# Design review: a minibinder against a DUF551 domain-containing protein

The target is a DUF551 domain-containing protein, and the sequence used may represent just one domain of it. Its binding site consists mostly of loops, where aromatic side chains lie among acidic ones.

Target sequence: MINRIKLEHILEYARQQRHIGQHCKIPPGDMVEIMEIAMRKAGNSPVTPDGWISCSERMPEKYDFDIWVFSPSRGVLDGLQWDGSMFTDDEYQFVIHDATHWMRKVYPAAPQQDGE

Starting binder sequence: SKEIEAIVETLDEKLFERFARRLKRQLKGKGPKAAFVLEIIIKVGKDAIEAKSAKKRRRAKRLLRLLMQRGQRMANQ

Predicted structure:
Amino acid sequence: MINRIKLEHILEYARQQRHIGQHCKIPPGDMVEIMEIAMRKAGNSPVTPDGWISCSERMPEKYDFDIWVFSPSRGVLDGLQWDGSMFTDDEYQFVIHDATHWMRKVYPAAPQQDGE
Amino acid sequence: SKEIEAIVETLDEKLFERFARRLKRQLKGKGPKAAFVLEIIIKVGKDAIEAKSAKKRRRAKRLLRLLMQRGQRMANQ
């Protein structure tokens, strides 16, 4: 069971790692417990108003790097694609095993170009 | 590198298969990471050649180029 003191230490650690641009190394059991608490408080939804899609509902098209991927252990990640079997980067060096949601990146529509 | 660009631009199945066979020989005995990269090159290459939409084909081609270049670098080490 994670108590308040342990939560505060983890939060302080995560803030330090964010400040120096490093990933957090938190034991998976602790991370699962933190995320379960957060999901109960937030209300769990496979689809949000801002377009998150549950991996249990459907997966993105293969080889599309134009997506955000949510991992409970790592947060929102960029630079990944779904290859039919795994979420990973363009060199297959970094594989995410616990992705739960994804969404397509939304870009503003290009300005309409007049004829030349 | 000229070979890789020619394969990616044309997606010629026979050129790709020849490259893959040569790369397999060059990576023989180079460990499980090299075997894994080769497996992925073959998977992505087949998907690129068989792609039915231009968008999927373009995405697969971009990834394939990067992976083929990596595989060749591993072979040259």
């Amino acid at each position: 069971m994670i108590n308040r003191i342990k939560l505060e230490h983890i939060l302080e650690y995560a803030r330090q790692q964010r400040h120096i641009g490093q990933h957090c190394k938190i034991p998976p059991g602790d991370m699962v417990e933190i995320m379960e608490i957060a999901m109960r408080k937030a209300g769990n939804s496979p689809v949000t108003p801002d377009g998150w899609i549950s991996c249990s509902e459907r997966m993105p098209e293969k080889y599309d790097f134009d997506i955000w991927v949510f991992s409970p252990s790592r947060g929102v990640l960029d630079g990944l694609q779904w290859d039919g079997s795994m979420f990973t980067d363009d060199e297959y060096q970094f594989v995410i095993h616990d992705a739960t949601h994804w969404m397509r990146k939304v870009y503003p529509a290009a300005p309409q170009q007049d004829g030349e | 590198s000229k070979e890789i660009e020619a394969i990616v631009e044309t997606l010629d199945e026979k050129l790709f298969e020849r490259f893959a066979r040569r790369l397999k020989r060059q990576l023989k005995g180079k460990g499980p990471k090299a075997a894994f990269v080769l497996e992925i090159i073959i998977k992505v290459g087949k998907d690129a050649i068989e792609a039915k939409s231009a968008k999927k084909r373009r995405r697969a081609k971009r990834l394939l180029r990067l992976l083929m270049q990596r595989g060749q670098r591993m072979a040259n080490q």

The 77-residue minibinder meets these loops with helices 3 and 4. Every structure and binding outcome here is a computed prediction, with no affinity measurement to back it. Each candidate is made from, and compared with, the parent sequence, meaning the best design up to that point.

## Phe36Leu/Lys43Tyr

Both mutations fall on binder helix 3, where Phe36 rests against target Tyr92 and Lys43 holds target Asp83 through a salt bridge and a hydrogen bond to its backbone. The pair is computed to be strongly unfavorable. No reliable binding pose emerges, so the cost could come from removing the ring, the charge or both.

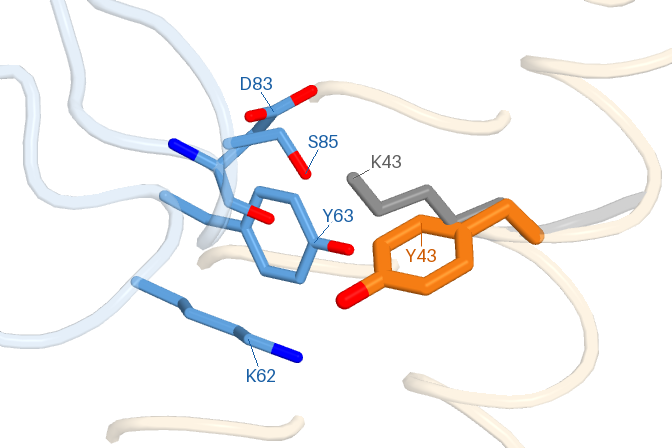
Lys43Tyr overlaid on the parent pose near target Lys62, Tyr63, Asp83 and Ser85, with the old side chain gray, the new one orange and target residues blue. Each close-up shows one of several predicted models, with close polar atoms joined by dashes; the description keeps to bonds found in a majority of the models.

## Ile40Asn/Leu63Val

Binder Ile40, on helix 3, touches target Tyr92, while Leu63, on helix 4, lies against target Tyr63, Phe65 and Asp90. This candidate is superior by the score and becomes the parent sequence.

Asn40 still meets Tyr92, and Val63 keeps both aromatic partners but leaves Asp90. Binder Val44, Arg62 and Leu67 gain contacts with target Tyr92, Phe65 and Glu91, respectively, while Lys43 loses its backbone hydrogen bond. The helices may settle more snugly, though neither mutation can be credited alone.

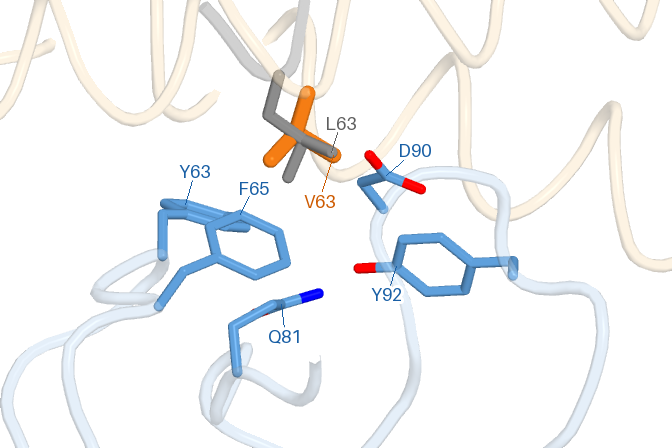
Leu63Val among target Tyr63, Phe65, Asp90 and Tyr92.

## Arg59Asn

On binder helix 4, Arg59 forms salt bridges with target Glu61 and Asp64 and leans on Tyr63, close to the target's like-charged Arg104. Asparagine is predicted to destabilize the complex and is not kept. It retains only the Tyr63 contact, and binder Lys55 now sits near Arg104. The salt bridges probably outweigh any repulsion that arginine brings.

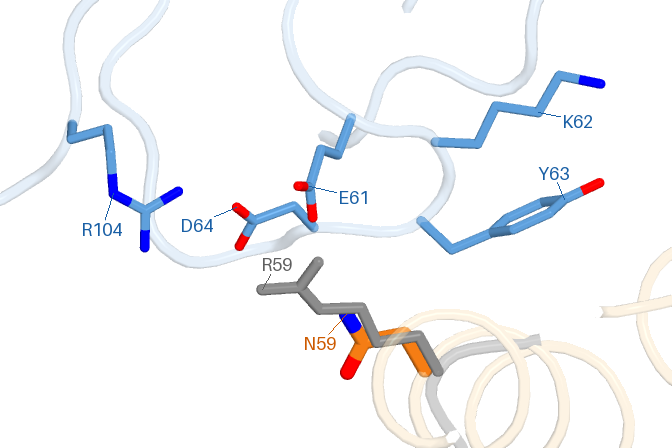
Arg59Asn with target Glu61, Tyr63, Asp64 and Arg104.

## Phe36Leu

In the current parent sequence, binder Phe36 nestles against target Met86, Tyr92 and Val95. Leucine is far inferior by the score, and the binder cannot be placed with confidence. This patch seems to need the reach and flat face of a ring, beyond mere hydrophobicity. Phe36Leu could thus account for the earlier double mutation's result, leaving the effect of Lys43Tyr unknown.

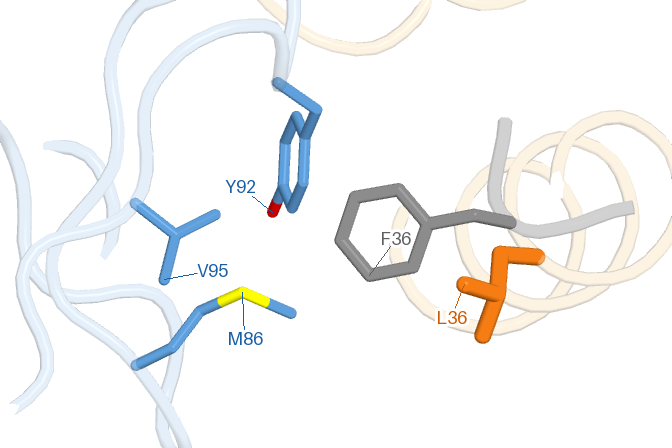
Phe36Leu beside target Met86, Tyr92 and Val95.

## Glu50Gln/Val63Ala

Binder Glu50, on helix 3, has no consistent target partner, whereas Val63 touches target Tyr63 and Phe65. Together the mutations are predicted to destabilize the complex severely, leaving no dependable pose. Alanine may be too small to fill the space beside those rings, although a contribution from Glu50Gln cannot be excluded.

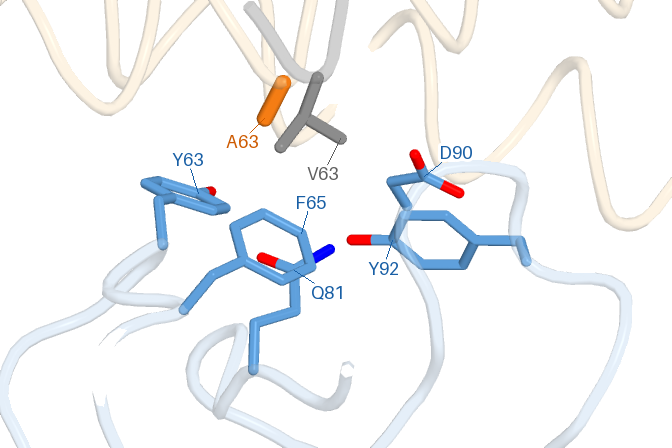
Val63Ala with target Tyr63, Phe65, Asp90 and Tyr92.

## Val44Met/Asp47Phe

On binder helix 3, Val44 contacts target Tyr63 and Tyr92. Nearby Asp47 pairs with target Lys62 and hydrogen-bonds to Tyr63. Replacing both is computed to be highly unfavorable, and the binding geometry becomes uncertain. Phenylalanine cannot supply aspartate's polar bonds, and either larger side chain might crowd the tyrosines.

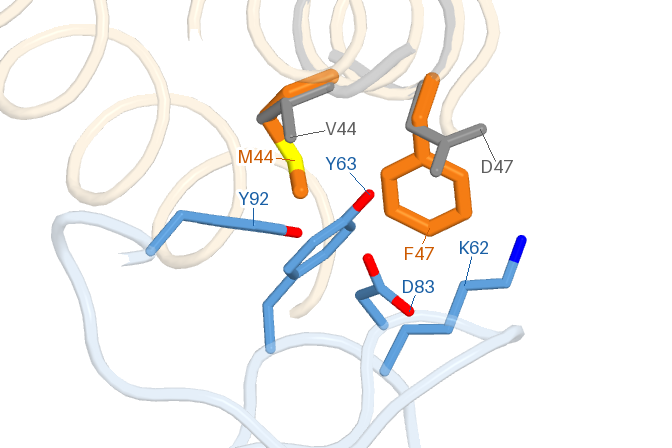
Val44Met/Asp47Phe overlaid on the parent pose, with target Lys62, Tyr63, Asp83 and Tyr92.

## Arg59Trp

An aromatic side chain replaces the binder arginine that bridges target Glu61 and Asp64. By the score, the candidate is inferior, so the parent sequence stays. Trp59 lies against target Glu61, Tyr63 and Asp64 but forms no salt bridges. Since both a small polar residue and a large aromatic one fall short, positive charge is probably what this position contributes.

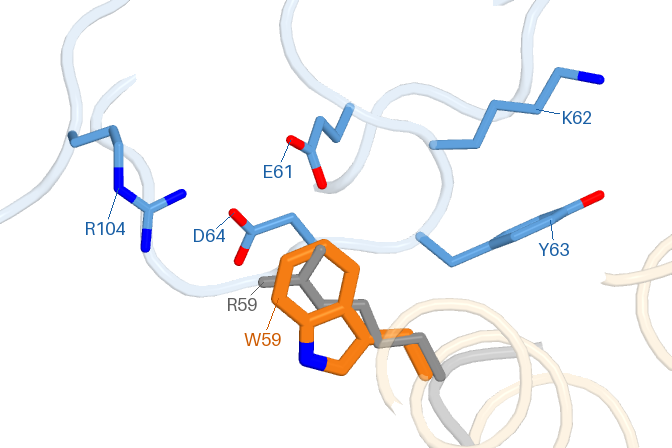
Arg59Trp near target Glu61, Tyr63, Asp64 and Arg104.

## Val44Leu/Ala60Asn

Binder Val44 and Ala60 meet target Tyr63 from helices 3 and 4, and Val44 also reaches Tyr92. Enlarging both is predicted to destabilize the complex greatly. There is no trustworthy pose to inspect, but a plausible reading is that the space around Tyr63 cannot take extra bulk at one or both positions.

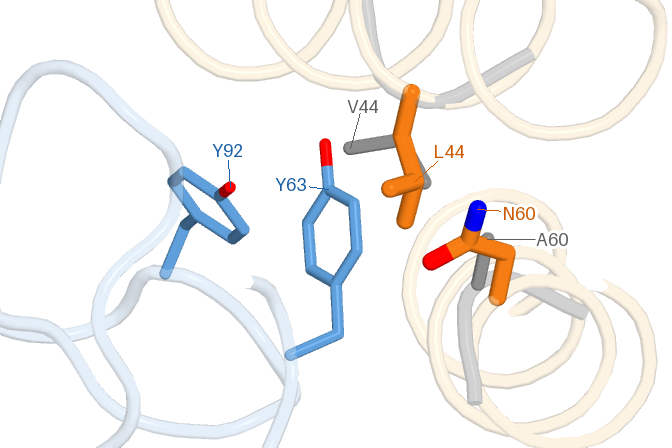
Val44Leu/Ala60Asn overlaid on the parent pose beside target Tyr63 and Tyr92.

## Lys56Leu

Lys56, on binder helix 4, makes no persistent contact with the target. The mutation is computed to be favorable and is carried forward. Leu56 touches target Lys62 and Tyr63. The benefit could come from that packing or from removing a positive charge close to Lys62.

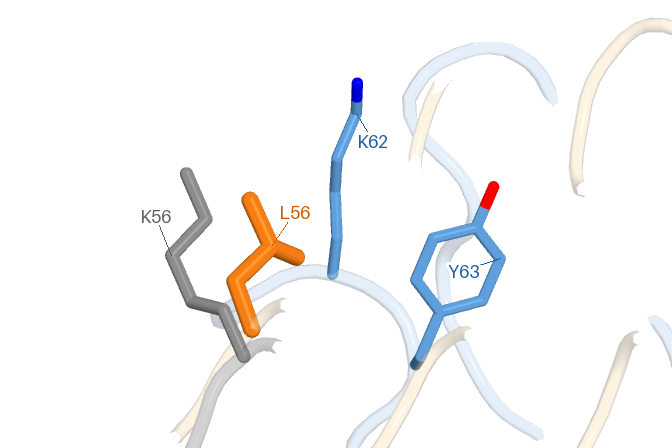
Lys56Leu next to target Lys62 and Tyr63.

## Asn40Tyr/Arg70Tyr

Binder Asn40 sits against target Tyr92, and Arg70, on helix 4, donates a hydrogen bond to the backbone of target Glu91. The double mutation is markedly inferior by the score.

Tyr40 contacts target Met86 and Tyr92, and Tyr70 hydrogen-bonds to target Gln93, but binder Phe36 loses its hold on Met86 and Tyr92. Tyr40 may be displacing a more useful neighbor, and the lost Glu91 bond may also matter. New contacts have to be weighed against those they replace.

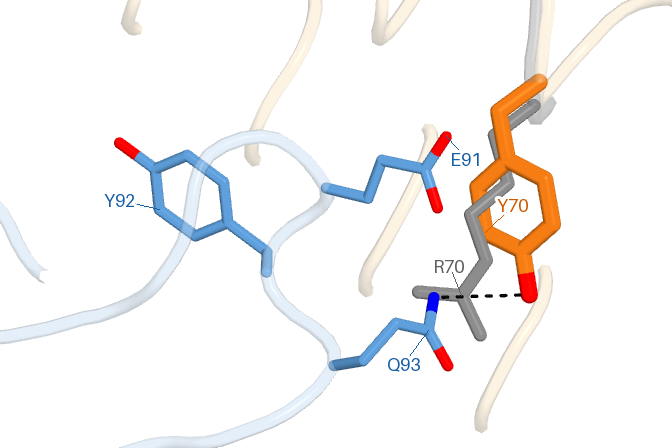
Arg70Tyr with target Glu91, Tyr92 and Gln93.

## Lys33Glu/Asp47Gly

Lys33, on binder helix 3, has no regular partner, while Asp47 bonds to target Lys62 and Tyr63. The combination is computed to be very unfavorable. Neither new residue engages the target steadily. Losing aspartate's bonds is a likely cost, but glycine can also loosen a helix, and Glu33 adds negative charge to a binder facing an acidic site.

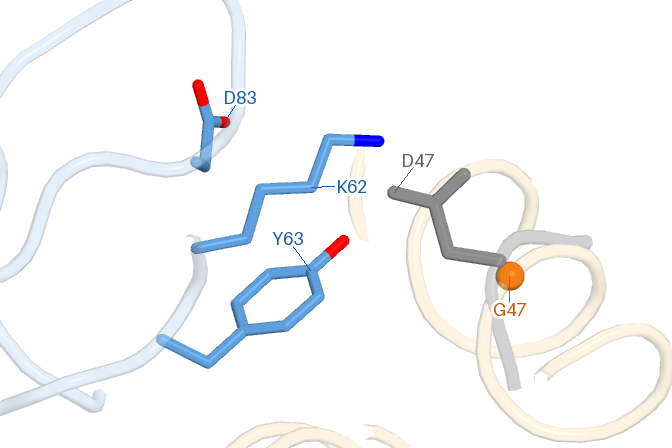
Asp47Gly near target Lys62, Tyr63 and Asp83.

## Leu56Lys/Leu67Tyr

On binder helix 4, Leu56 touches target Lys62 and Tyr63, and Leu67 rests on target Glu91 and Tyr92. These mutations are predicted to destabilize the complex sharply, and no convincing pose remains. The candidate differs from the previous parent sequence, which did have a defined pose, only by Leu67Tyr. That points to the tyrosine, perhaps because it is too bulky for leucine's place.

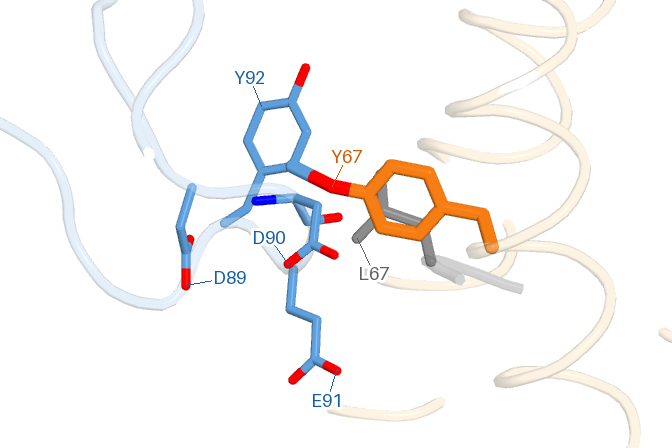
Leu67Tyr alongside target Asp89, Asp90, Glu91 and Tyr92.

## Lys28Ala/Leu66Lys

Lys28 lies in a binder loop without lasting target contact, and Leu66, on helix 4, touches target Asp90. The pair is predicted to stabilize the complex, and both mutations join the parent sequence.

Ala28 remains out of steady contact, and Lys66 lies against Asp90 without a modelled salt bridge, so the contacts do not explain the gain. A positive charge near that acidic loop may help, but the two mutations are not tested separately.

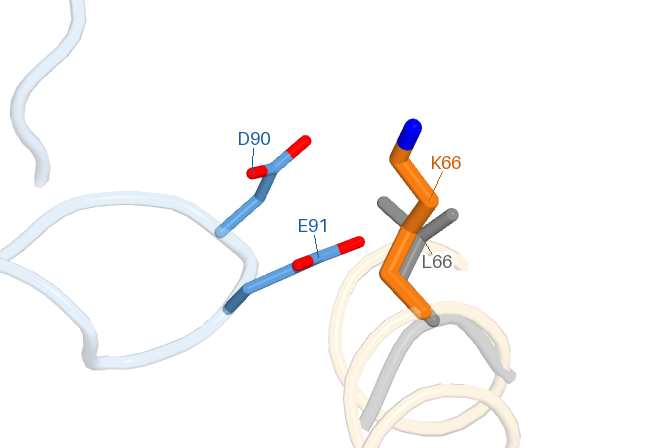
Leu66Lys beside target Asp90 and Glu91.

## Asp47Val/Ala60Trp

Binder Asp47 and Ala60 both contact target Tyr63, with Asp47 also bridging to Lys62. This candidate is far inferior by the score and yields no reliable arrangement of the complex. Valine gives up the polar bonds, and tryptophan probably overfills alanine's space. Either could be enough.

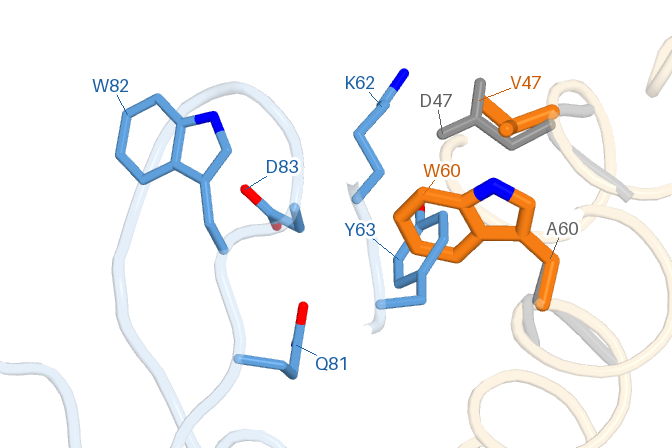
Asp47Val/Ala60Trp overlaid on the parent pose, with target Lys62, Tyr63, Gln81, Trp82 and Asp83.

## Asp47Glu/Leu67Gly

The binder's acidic partner for target Lys62 and Tyr63 is lengthened, and the leucine side chain against target Glu91 and Tyr92 is removed. The result is computed to be strongly unfavorable.

Glu47 preserves aspartate's interactions, whereas Gly67 only grazes target Asp90. Binder Arg62 gains a salt bridge to Asp90, and Arg70 loses a hydrogen bond to the backbone of target Tyr92. Lost packing and helix stability at position 67 seem the likelier cause, though glutamate is not shown to be harmless.

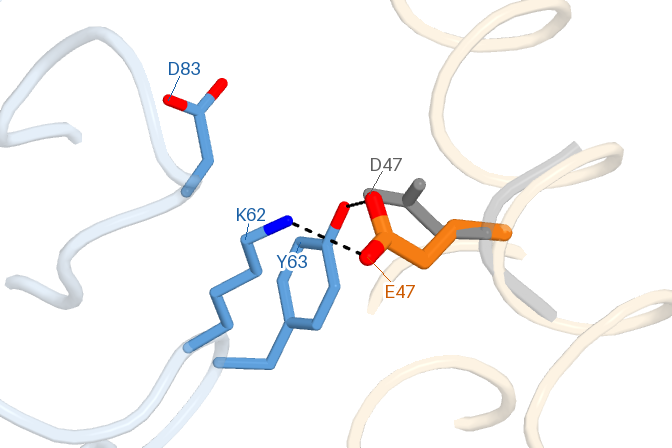
Asp47Glu with target Lys62, Tyr63 and Asp83.

## Leu56Gln

In this parent sequence, binder Leu56 contacts target Tyr63. Glutamine is computed to be about neutral, and leucine is retained. Gln56 has no stable target contact, while binder Lys43 gains packing against target Asp83. The tie suggests that the earlier gain at position 56 owes more to removing lysine than to leucine's packing.

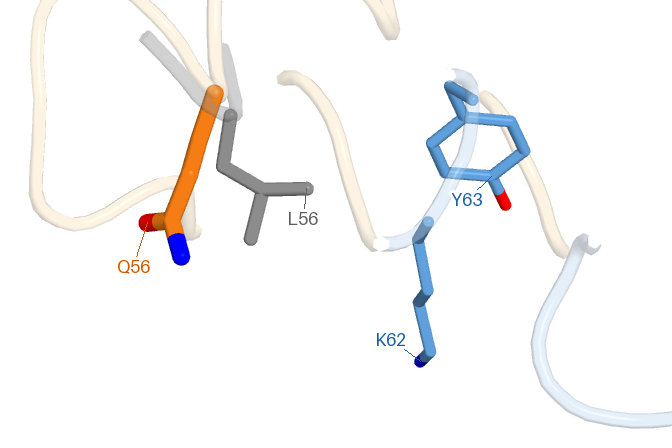
Leu56Gln near target Lys62 and Tyr63.

## Lys28Ala/Ile40Asn/Lys56Leu/Leu63Val/Leu66Lys

The best design in the series is the Lys28Ala/Leu66Lys candidate, which inherits Ile40Asn/Leu63Val and Lys56Leu. It is far superior to the starting binder by the score, and its interface is predicted with confidence.

Final binder sequence: SKEIEAIVETLDEKLFERFARRLKRQLAGKGPKAAFVLENIIKVGKDAIEAKSAKLRRRAKRVLRKLMQRGQRMANQ

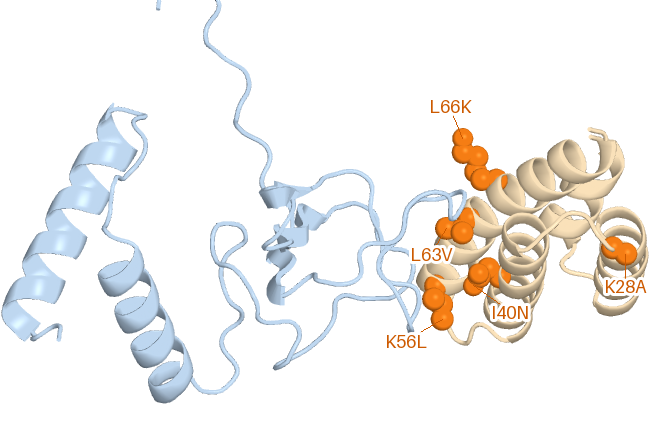
The whole final complex, with the target pale blue, the binder pale orange and side chains that differ from the start shown as orange spheres.

## What the predictions favor for this target

The predictions favor a close fit around target Tyr63 and Tyr92. On the Tyr92 side, the binder does best with an aromatic Phe36 and a medium-sized aliphatic Leu67. Around Tyr63, the preferred set is compact Val44, Ala60 and Val63, with Asp47 supplying a hydrogen bond and a salt bridge to target Lys62. Support for that set, and for Asn40, comes only from paired mutations.

Around this core, the favored charges complement the target locally. Binder position 59 calls for a long, positive side chain facing target Glu61 and Asp64, while position 56, near target Lys62, does better uncharged than as lysine. Binder Lys43, Lys55 and Arg73 add modelled salt bridges, and Lys66 and Arg70 line the target's Asp90–Gln93 loop, though their individual contributions are untested.

The predictions argue most directly against leucine at binder position 36, a neutral residue at 59 and tyrosine at 67. More tentatively, they disfavor added bulk at 40, 44 or 60, loss of the acid at 47, alanine at 63 and glycine in the contacting helices.